How does a small helical protein grip a surface where greasy side chains lie beside charged ones? It has to cover the nonpolar groups without stranding polar groups away from water. That is the problem at this site on the bacteriophage T5 Orf172 DNA-binding domain-containing protein of Trichomonas vaginalis.

Target, possibly one domain of the protein: MISVAFHGTRAHLIDKSLIPIVLLWLDPVVGYNFITYGSFDSERCSEGLLYIVQKPKDFNTKRYKIGRTYNITQRYDSTVNRVKVVFVNDMRAAEAELLEKFEKRYGAPMKGKETFEVDEIDKAIKLFDEVAEKYM

Starting binder, 74 residues forming two helices and a tail: DELRRRQRESAENYRLFQAAKANFQRVKADPSSSPAEVDRARREFEFRLDQYIDALQRLLDLFPGADVNFGPAQ

The two are predicted to dock like this:
């Protein structure tokens, strides 16, 4: 049985025939990532998403989170503000450069989390795009 | 029913996203492409990603009691 979890809760206790088949029919990218990542894989997919988001707890503040993910719907549901999301060819390299540049411009992130206080989000989006373009 | 409608929507948006990705990569690699053509292809690529994420989220909203983890198994 292939186990599947979304939003941090596993669904493998539901019949396996429901989850793997449903995932492949719903979305080929979701099904591919599940098969490749969720079973056993010493290979890593380099492609992925690079993002700036703001969690509901941070609405109306200057705090924004940056990072990478294979699937933003797992990490962040519809309540999260997706400020900018792009697809890149090498998400680990893109994230590493993005974090370096954000830390240089905005200072150390909060407690080693990828959350930064950003004075002008439009300028942060421009920096994000500048970095992401190198990996698109 | 609603499930099938959202499945079709997600599949269509996935197809559009893949086409926009392929087009951007082709335009970017072509030395005869103008900066404006590359920029337009990039914007379309980004727009289609957003549309696909939205369609996927709407589809997954139909499964509030079931979670799908794309990361390591817990």
């Amino acid at each position: 049985m292939i186990s599947v979890a979304f939003h941090g809760t596993r669904a493998h206790l539901i019949d396996k025939s429901l989850i793997p088949i449903v995932l492949l029919w719903l979305d080929p990218v979701v099904g591919y990532n599940f098969i490749t990542y969720g079973s056993f894989d010493s290979e890593r997919c380099s492609e992925g998403l690079l993002y700036i988001v703001q969690k509901p707890k941070d609405f109306n503040t200057k705090r924004y989170k940056i990072g990478r993910t294979y699937n933003i719907t797992q990490r962040y549901d519809s309540t999260v503000n997706r400020v900018k999301v792009v697809f890149v060819n090498d998400m680990r390299a893109a994230e590493a450069e993005l974090l370096e540049k954000f830390e240089k411009r905005y200072g150390a992130p909060m407690k080693g989390k990828e959350t930064f206080e950003v004075d002008e989000i439009d300028k942060a989006i421009k920096l994000f795009d500048e970095v992401a373009e190198k990996y698109m | 029913d609603e499930l099938r409608r959202r499945q079709r929507e997600s599949a269509e948006n996935y197809r559009l996203f893949q086409a926009a990705k392929a087009n951007f990569q082709r335009v970017k690699a072509d030395p005869s492409s103008s900066p404006a053509e590359v920029d337009r292809a990039r914007r379309e690529f980004e727009f289609r990603l957003d549309q696909y994420i939205d369609a996927l989220q709407r589809l997954l909203d139909l499964f509030p009691g079931a979670d799908v983890n794309f990361g390591p198994a817990q």

All structures and binding effects here are computed, not measured. Each design is made from, and compared with, the current lead, initially the starting binder. Target residues are always labelled "target"; all others are the binder's.

## Design 1

In helix 2, D54 forms a salt bridge with target R82, and L59 rests against target L26. Is D54A with L59V an upgrade?

Result: No, a large predicted downgrade. The binder cannot be placed reliably. Losing the charge pair, shortening the leucine, or both could be responsible.

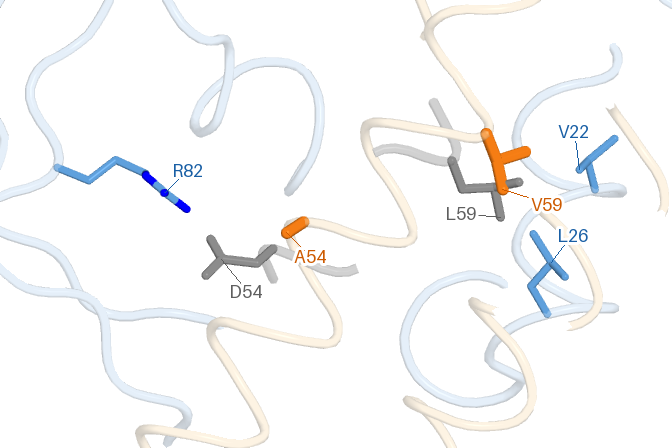
D54A and L59V with target V22, L26 and R82; in close-ups, old side chains are gray, new ones orange and target residues blue. These views use one predicted model apiece and draw its polar contacts as dashes; the text follows the consensus of the predictions, so the two can differ.

## Design 2

G71, in the tail, has no lasting target contact. Should we worry that G71D might wreck binding?

Result: Yes, binding is predicted to worsen. The placement becomes uncertain, so contacts offer no explanation; the tail may need glycine's flexibility.

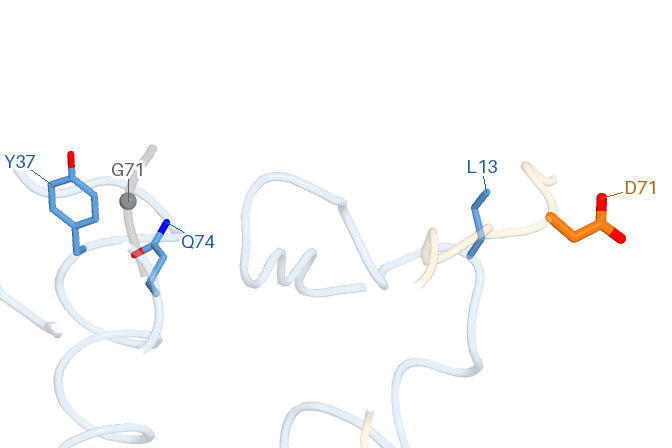
G71D laid onto the earlier pose, with target L13, Y37 and Q74.

## Design 3

Y52, in helix 2, hydrogen-bonds to target D27, while V68, in the tail, grazes target F6, H7 and L23. Does Y52H with V68I make the association less stable?

Result: Yes, the modelled association is less stable, with no dependable pose. Histidine might miss the acid that tyrosine reaches, but either mutation could be responsible.

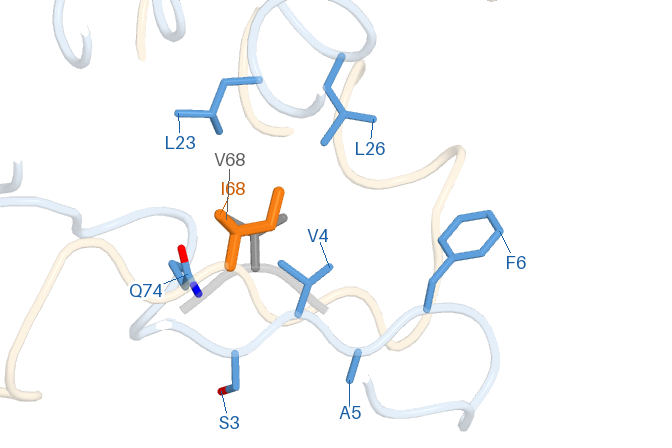
V68I with target F6, L23 and L26.

## Design 4

V68 only brushes target F6, H7 and L23. Is V68I alone an upgrade?

Result: No, a predicted downgrade, again without a reliable placement. The extra carbon may suit the tail poorly. Since V68I hurts by itself, design 3 says little about Y52H.

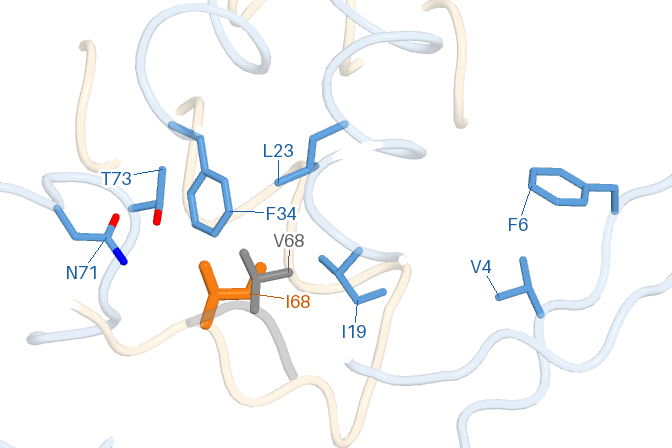
V68I with target F6, I19 and L23.

## Design 5

D50, in helix 2, lightly touches target R82 and V85; N69, in the tail, skims target V4 and F6. Should we worry about D50R with N69L?

Result: Yes, predicted binding weakens, and the pose is uncertain. The new arginine might repel target R82, though N69L could also contribute.

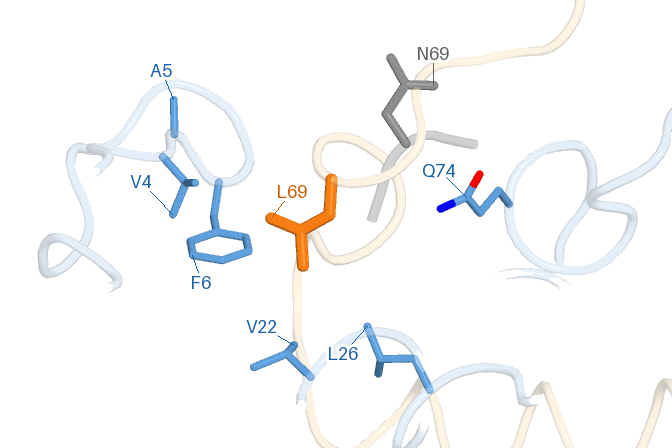
N69L with target V4, F6 and L26.

## Design 6

D1, at the N-terminus, has no steady contact, D50 grazes target R82 and V85, and L56, in helix 2, leans on target T73. Do D1S, D50N and L56Q together make the association less stable?

Result: No, it is predicted to become more stable, and this becomes the current lead. Q56 adds a hydrogen bond to target T73, while S1 and N50 make no steady contact. The binder shifts: Q57 hydrogen-bonds to target R82, and E46 leaves target K84, V86 and D129. Glutamine plausibly suits threonine's hydroxyl, but no mutation is isolated.

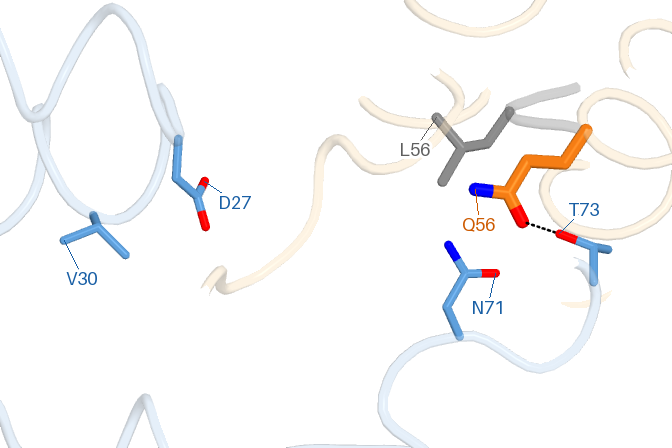
L56Q with target N71 and T73.

## Design 7

In helix 2, F45 lies against target F87 and M136, and E46 now only grazes target V86 and M136. Is F45E with E46M an upgrade?

Result: No, a predicted downgrade. In a shifted pose M46 meets target M136, but E45 hardly reaches its former partners. A carboxylate is probably a poor cover for this greasy patch.

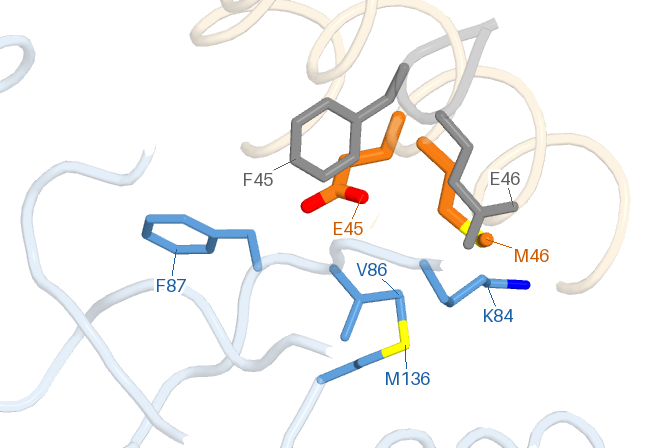
F45E and E46M with target V86, F87 and M136.

## Design 8

A66, in the tail, makes no steady contact. Should we worry that A66H might spoil binding?

Result: No, it seems to leave predicted binding alone, and the current lead stays. H66 finds no partner either. As the pose shifts, E46 regains target K84 and Q57 loses its bond to target R82, changes that may offset each other.

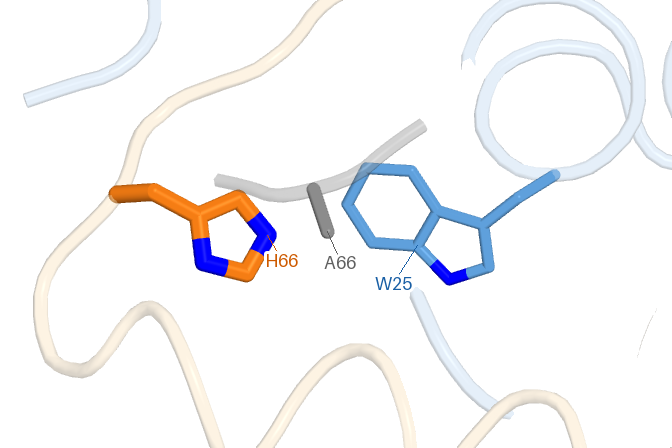
A66H with target W25, the old binder laid onto the new pose.

## Design 9

I53, in helix 2, nestles among target I72, R82 and V85; the terminal Q74 brushes target Y70. Does I53R with Q74I make the association less stable?

Result: Yes, far less stable in the prediction, with no trustworthy pose. The likelier culprit is I53R, which would put a positive charge among nonpolar groups and beside another arginine.

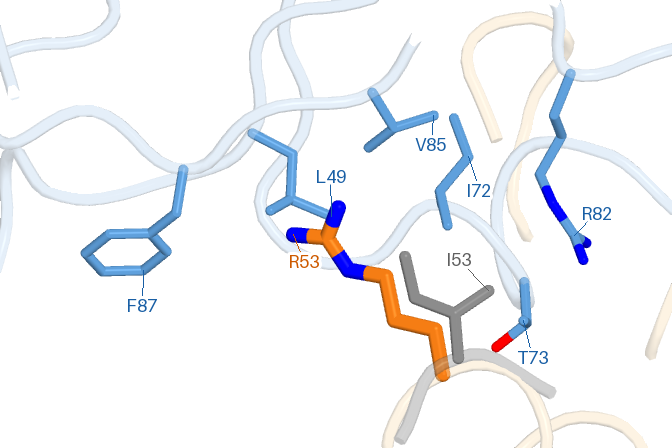
I53R laid onto the earlier pose, with target I72, R82 and V85.

## Design 10

K21, in helix 1, forms a salt bridge with target E47 and lies against target F87. Is K21R an upgrade?

Result: Yes, a predicted upgrade, and it becomes the current lead. The pose shifts, and R21 keeps both contacts while hydrogen-bonding to target N89. Its broad guanidinium group probably serves the acid and the amide at once.

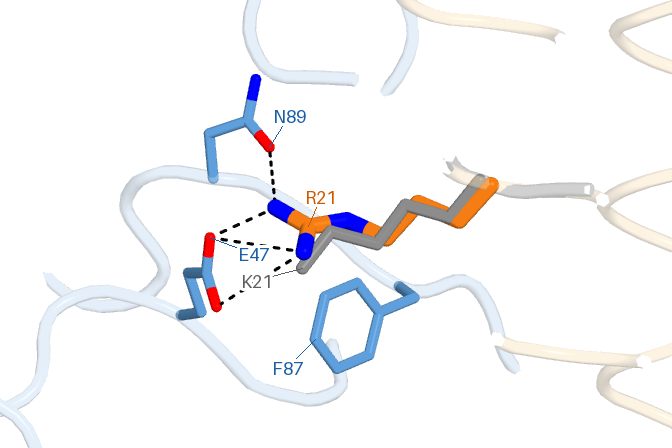
K21R with target E47, F87 and N89.

## Design 11

F45 covers target F87 and M136, and E46 touches target M136. Should we worry about F45Y with E46V?

Result: Yes, binding is predicted to worsen greatly. Y45 hydrogen-bonds to the backbone of target F87, but V46 loses contact. The binder shifts, R21 lets go of target N89, and binder L49 leaves target L49 and F87. Valine may be too short for position 46.

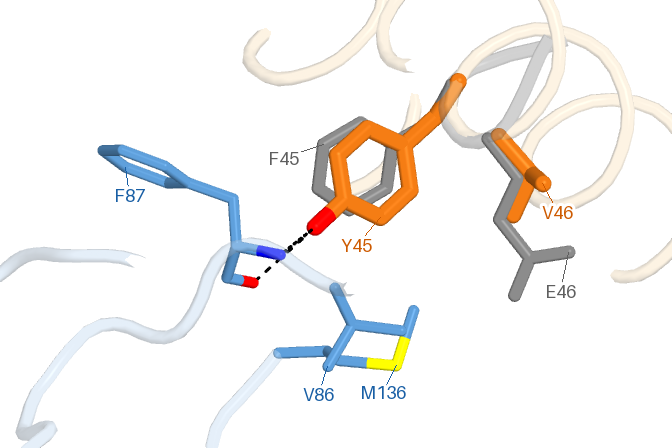
F45Y and E46V with target V86, F87 and M136, the old binder laid onto the new pose.

## Design 12

F45 and E46 start from those same contacts, and D67, in the tail, has none. Do F45Y, E46V and D67K together make the association less stable?

Result: Yes, the computed association is far less stable. Y45 makes its backbone bond again and F70 gains target N71, but V46 only skims target M136. K67 finds no partner, which may be why it offers no rescue.

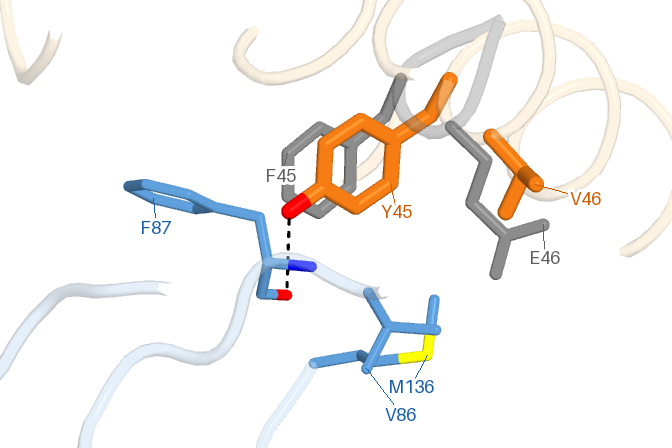
F45Y and E46V with target V86, F87 and M136.

## Design 13

E46 touches target M136, while binder L49, in helix 2, spans target L49, V85, V86 and F87. Is E46V with L49V an upgrade?

Result: No, a predicted downgrade. The pose shifts, V46 makes only glancing contacts, V49 keeps just target F87, and Q57 loses its bond to target R82. Either shortened side chain might be the cause.

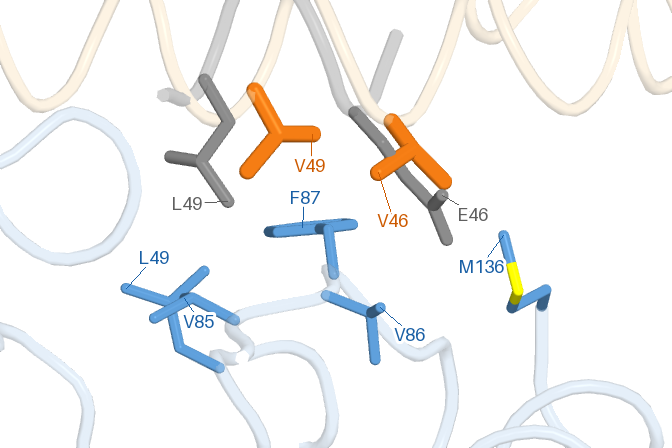
E46V and L49V with target L49, V85, V86, F87 and M136.

## Design 14

Q7, in helix 1, has no steady contact in the current lead, and binder L49 spans target L49, V85, V86 and F87. Should we worry about Q7R with L49V?

Result: No, the pair should enhance predicted binding, and it becomes the current lead. R7 has no steady partner, V49 keeps only target F87, and Q57 loses its bond to target R82. Those contacts do not explain the gain, but the shifted pose restores E46's salt bridge with target K84, which may. E46V now looks the likelier problem in design 13.

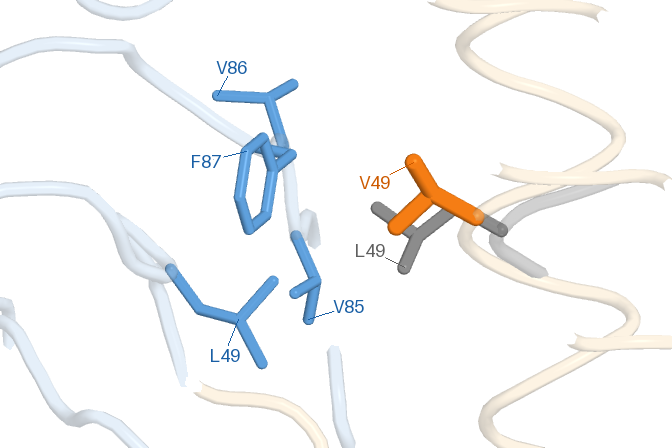
L49V with target L49, V85, V86 and F87.

## Design 15

F45 rests on target F87 and M136, and N69 now grazes target N71. Does F45Y with N69P make the association less stable?

Result: No, the modelled association is more stable, and this becomes the current lead. Y45 keeps the ring contacts and bonds to the backbone of target F87; P69 skims target N71 and Q74. With the binder shifted, Q25 bonds to the backbone of target M136 and I53 reaches target L49, although Q56 loses its bond to target T73. The hydroxyl, a stiffer tail, or both may help. That Y45 works here casts further suspicion on E46V in designs 11 and 12.

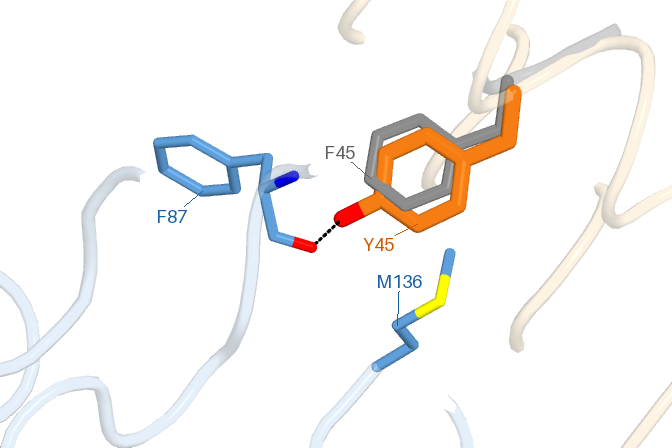
F45Y with target F87 and M136.

## Design 16

R21 engages target E47, F87 and N89, and Y45 holds target F87 and M136. E46 pairs with target K84 and touches target V86 and M136, close to the like-charged target D129. Is R21K with Y45L and E46R an upgrade?

Result: No, a large predicted downgrade. The pose shifts, K21 lacks the bond to target N89, and L45 lacks the backbone bond. R46 pairs with target D129 but sits near the positive target K84. All three could contribute.

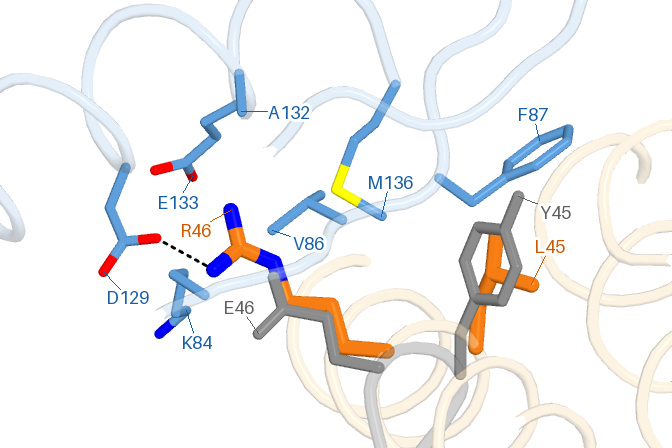
Y45L and E46R with target K84, F87, D129 and M136.

## Design 17

F24, in helix 1, lies against target M136. Should we worry that F24Y might spoil binding?

Result: No, predicted binding is about the same, and the current lead stays. Y24 keeps the contact, though R42 slips off target M136. The shared ring probably does the work.

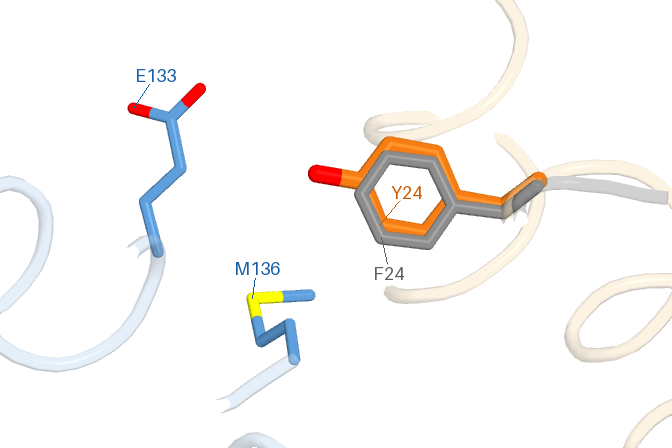
F24Y with target E133 and M136.

## Design 18

E46 pairs with target K84, near target D129, and touches target V86 and M136. Does E46R alone make the association less stable?

Result: Yes, it is predicted to be far less stable. R46 forms salt bridges with target D129 and E133, yet sits close to target K84. The binder shifts, R42 leaves target M136, and N50 loses a hydrogen bond to the backbone of target V85. The new charge pairs apparently cannot repay the repulsion and displacement. This mutation could explain much of design 16.

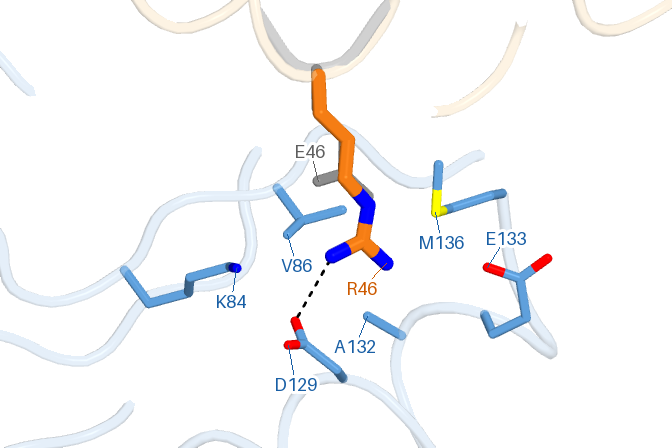
E46R with target K84, D129 and E133, the old binder laid onto the new pose.

## Design 19

Neither R6, in helix 1, nor A73, in the tail, has a steady target contact. Is R6L with A73G an upgrade?

Result: No, more of a sidegrade in the prediction, so the current lead stays. Neither new residue finds a partner, which probably explains the indifference.

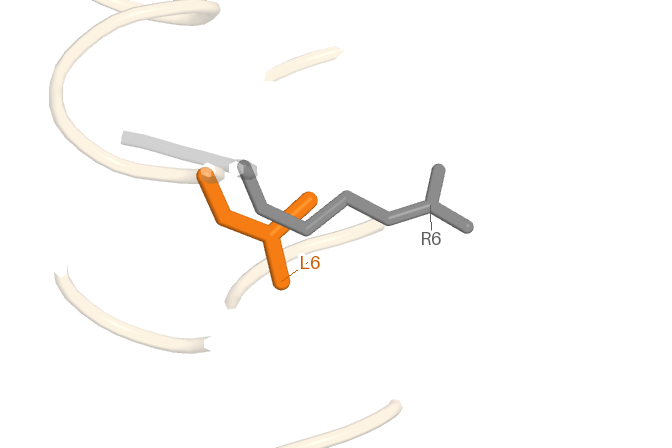
R6L, with no target residue close enough to draw.

## What this target wants

The best design overall is design 15, carrying D1S, Q7R, K21R, F45Y, L49V, D50N, L56Q and N69P. It is predicted to bind far better than the starting binder, with a confidently modelled interface.

Final binder: SELRRRRRESAENYRLFQAARANFQRVKADPSSSPAEVDRARREYEFRVNQYIDAQQRLLDLFPGADVPFGPAQ

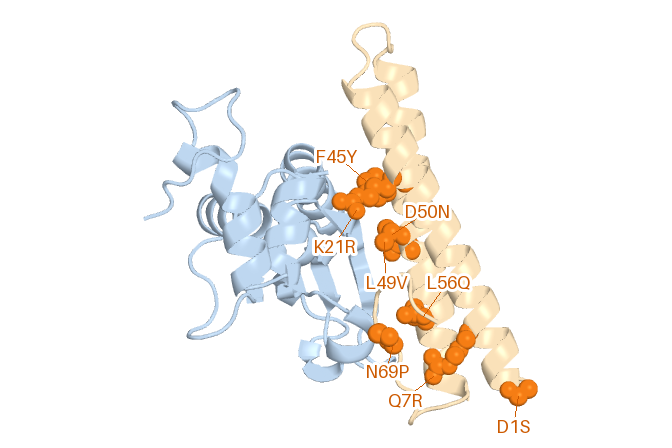
The final complex, target pale blue and binder pale orange, with side chains that differ from the start as orange spheres.

The predictions favor a nonpolar centre: aromatic rings at 17, 24, 45 and 70 covering target F87 and M136 between them, and I53 against target L49, I72 and V85. Position 24 accepts phenylalanine or tyrosine, and position 49 tolerates valine.

Around that centre they favor well-matched polar groups. Arginine at 21, reaching target E47 and N89, is the only gain isolated to one mutation. Glutamate at 46 pairs with target K84, and every design replacing it fares worse. D54 and Q57 engage target R82, while Q25, K28, Y45 and N50 hydrogen-bond to the target's backbone.

The predictions argue most directly against arginine at 46, isoleucine at 68 and aspartate at 71, so even the lightly touching tail deserves care. On evidence from combined mutations, they also discourage valine at 46, a charge at 45 or 53, and removing the acid at 54.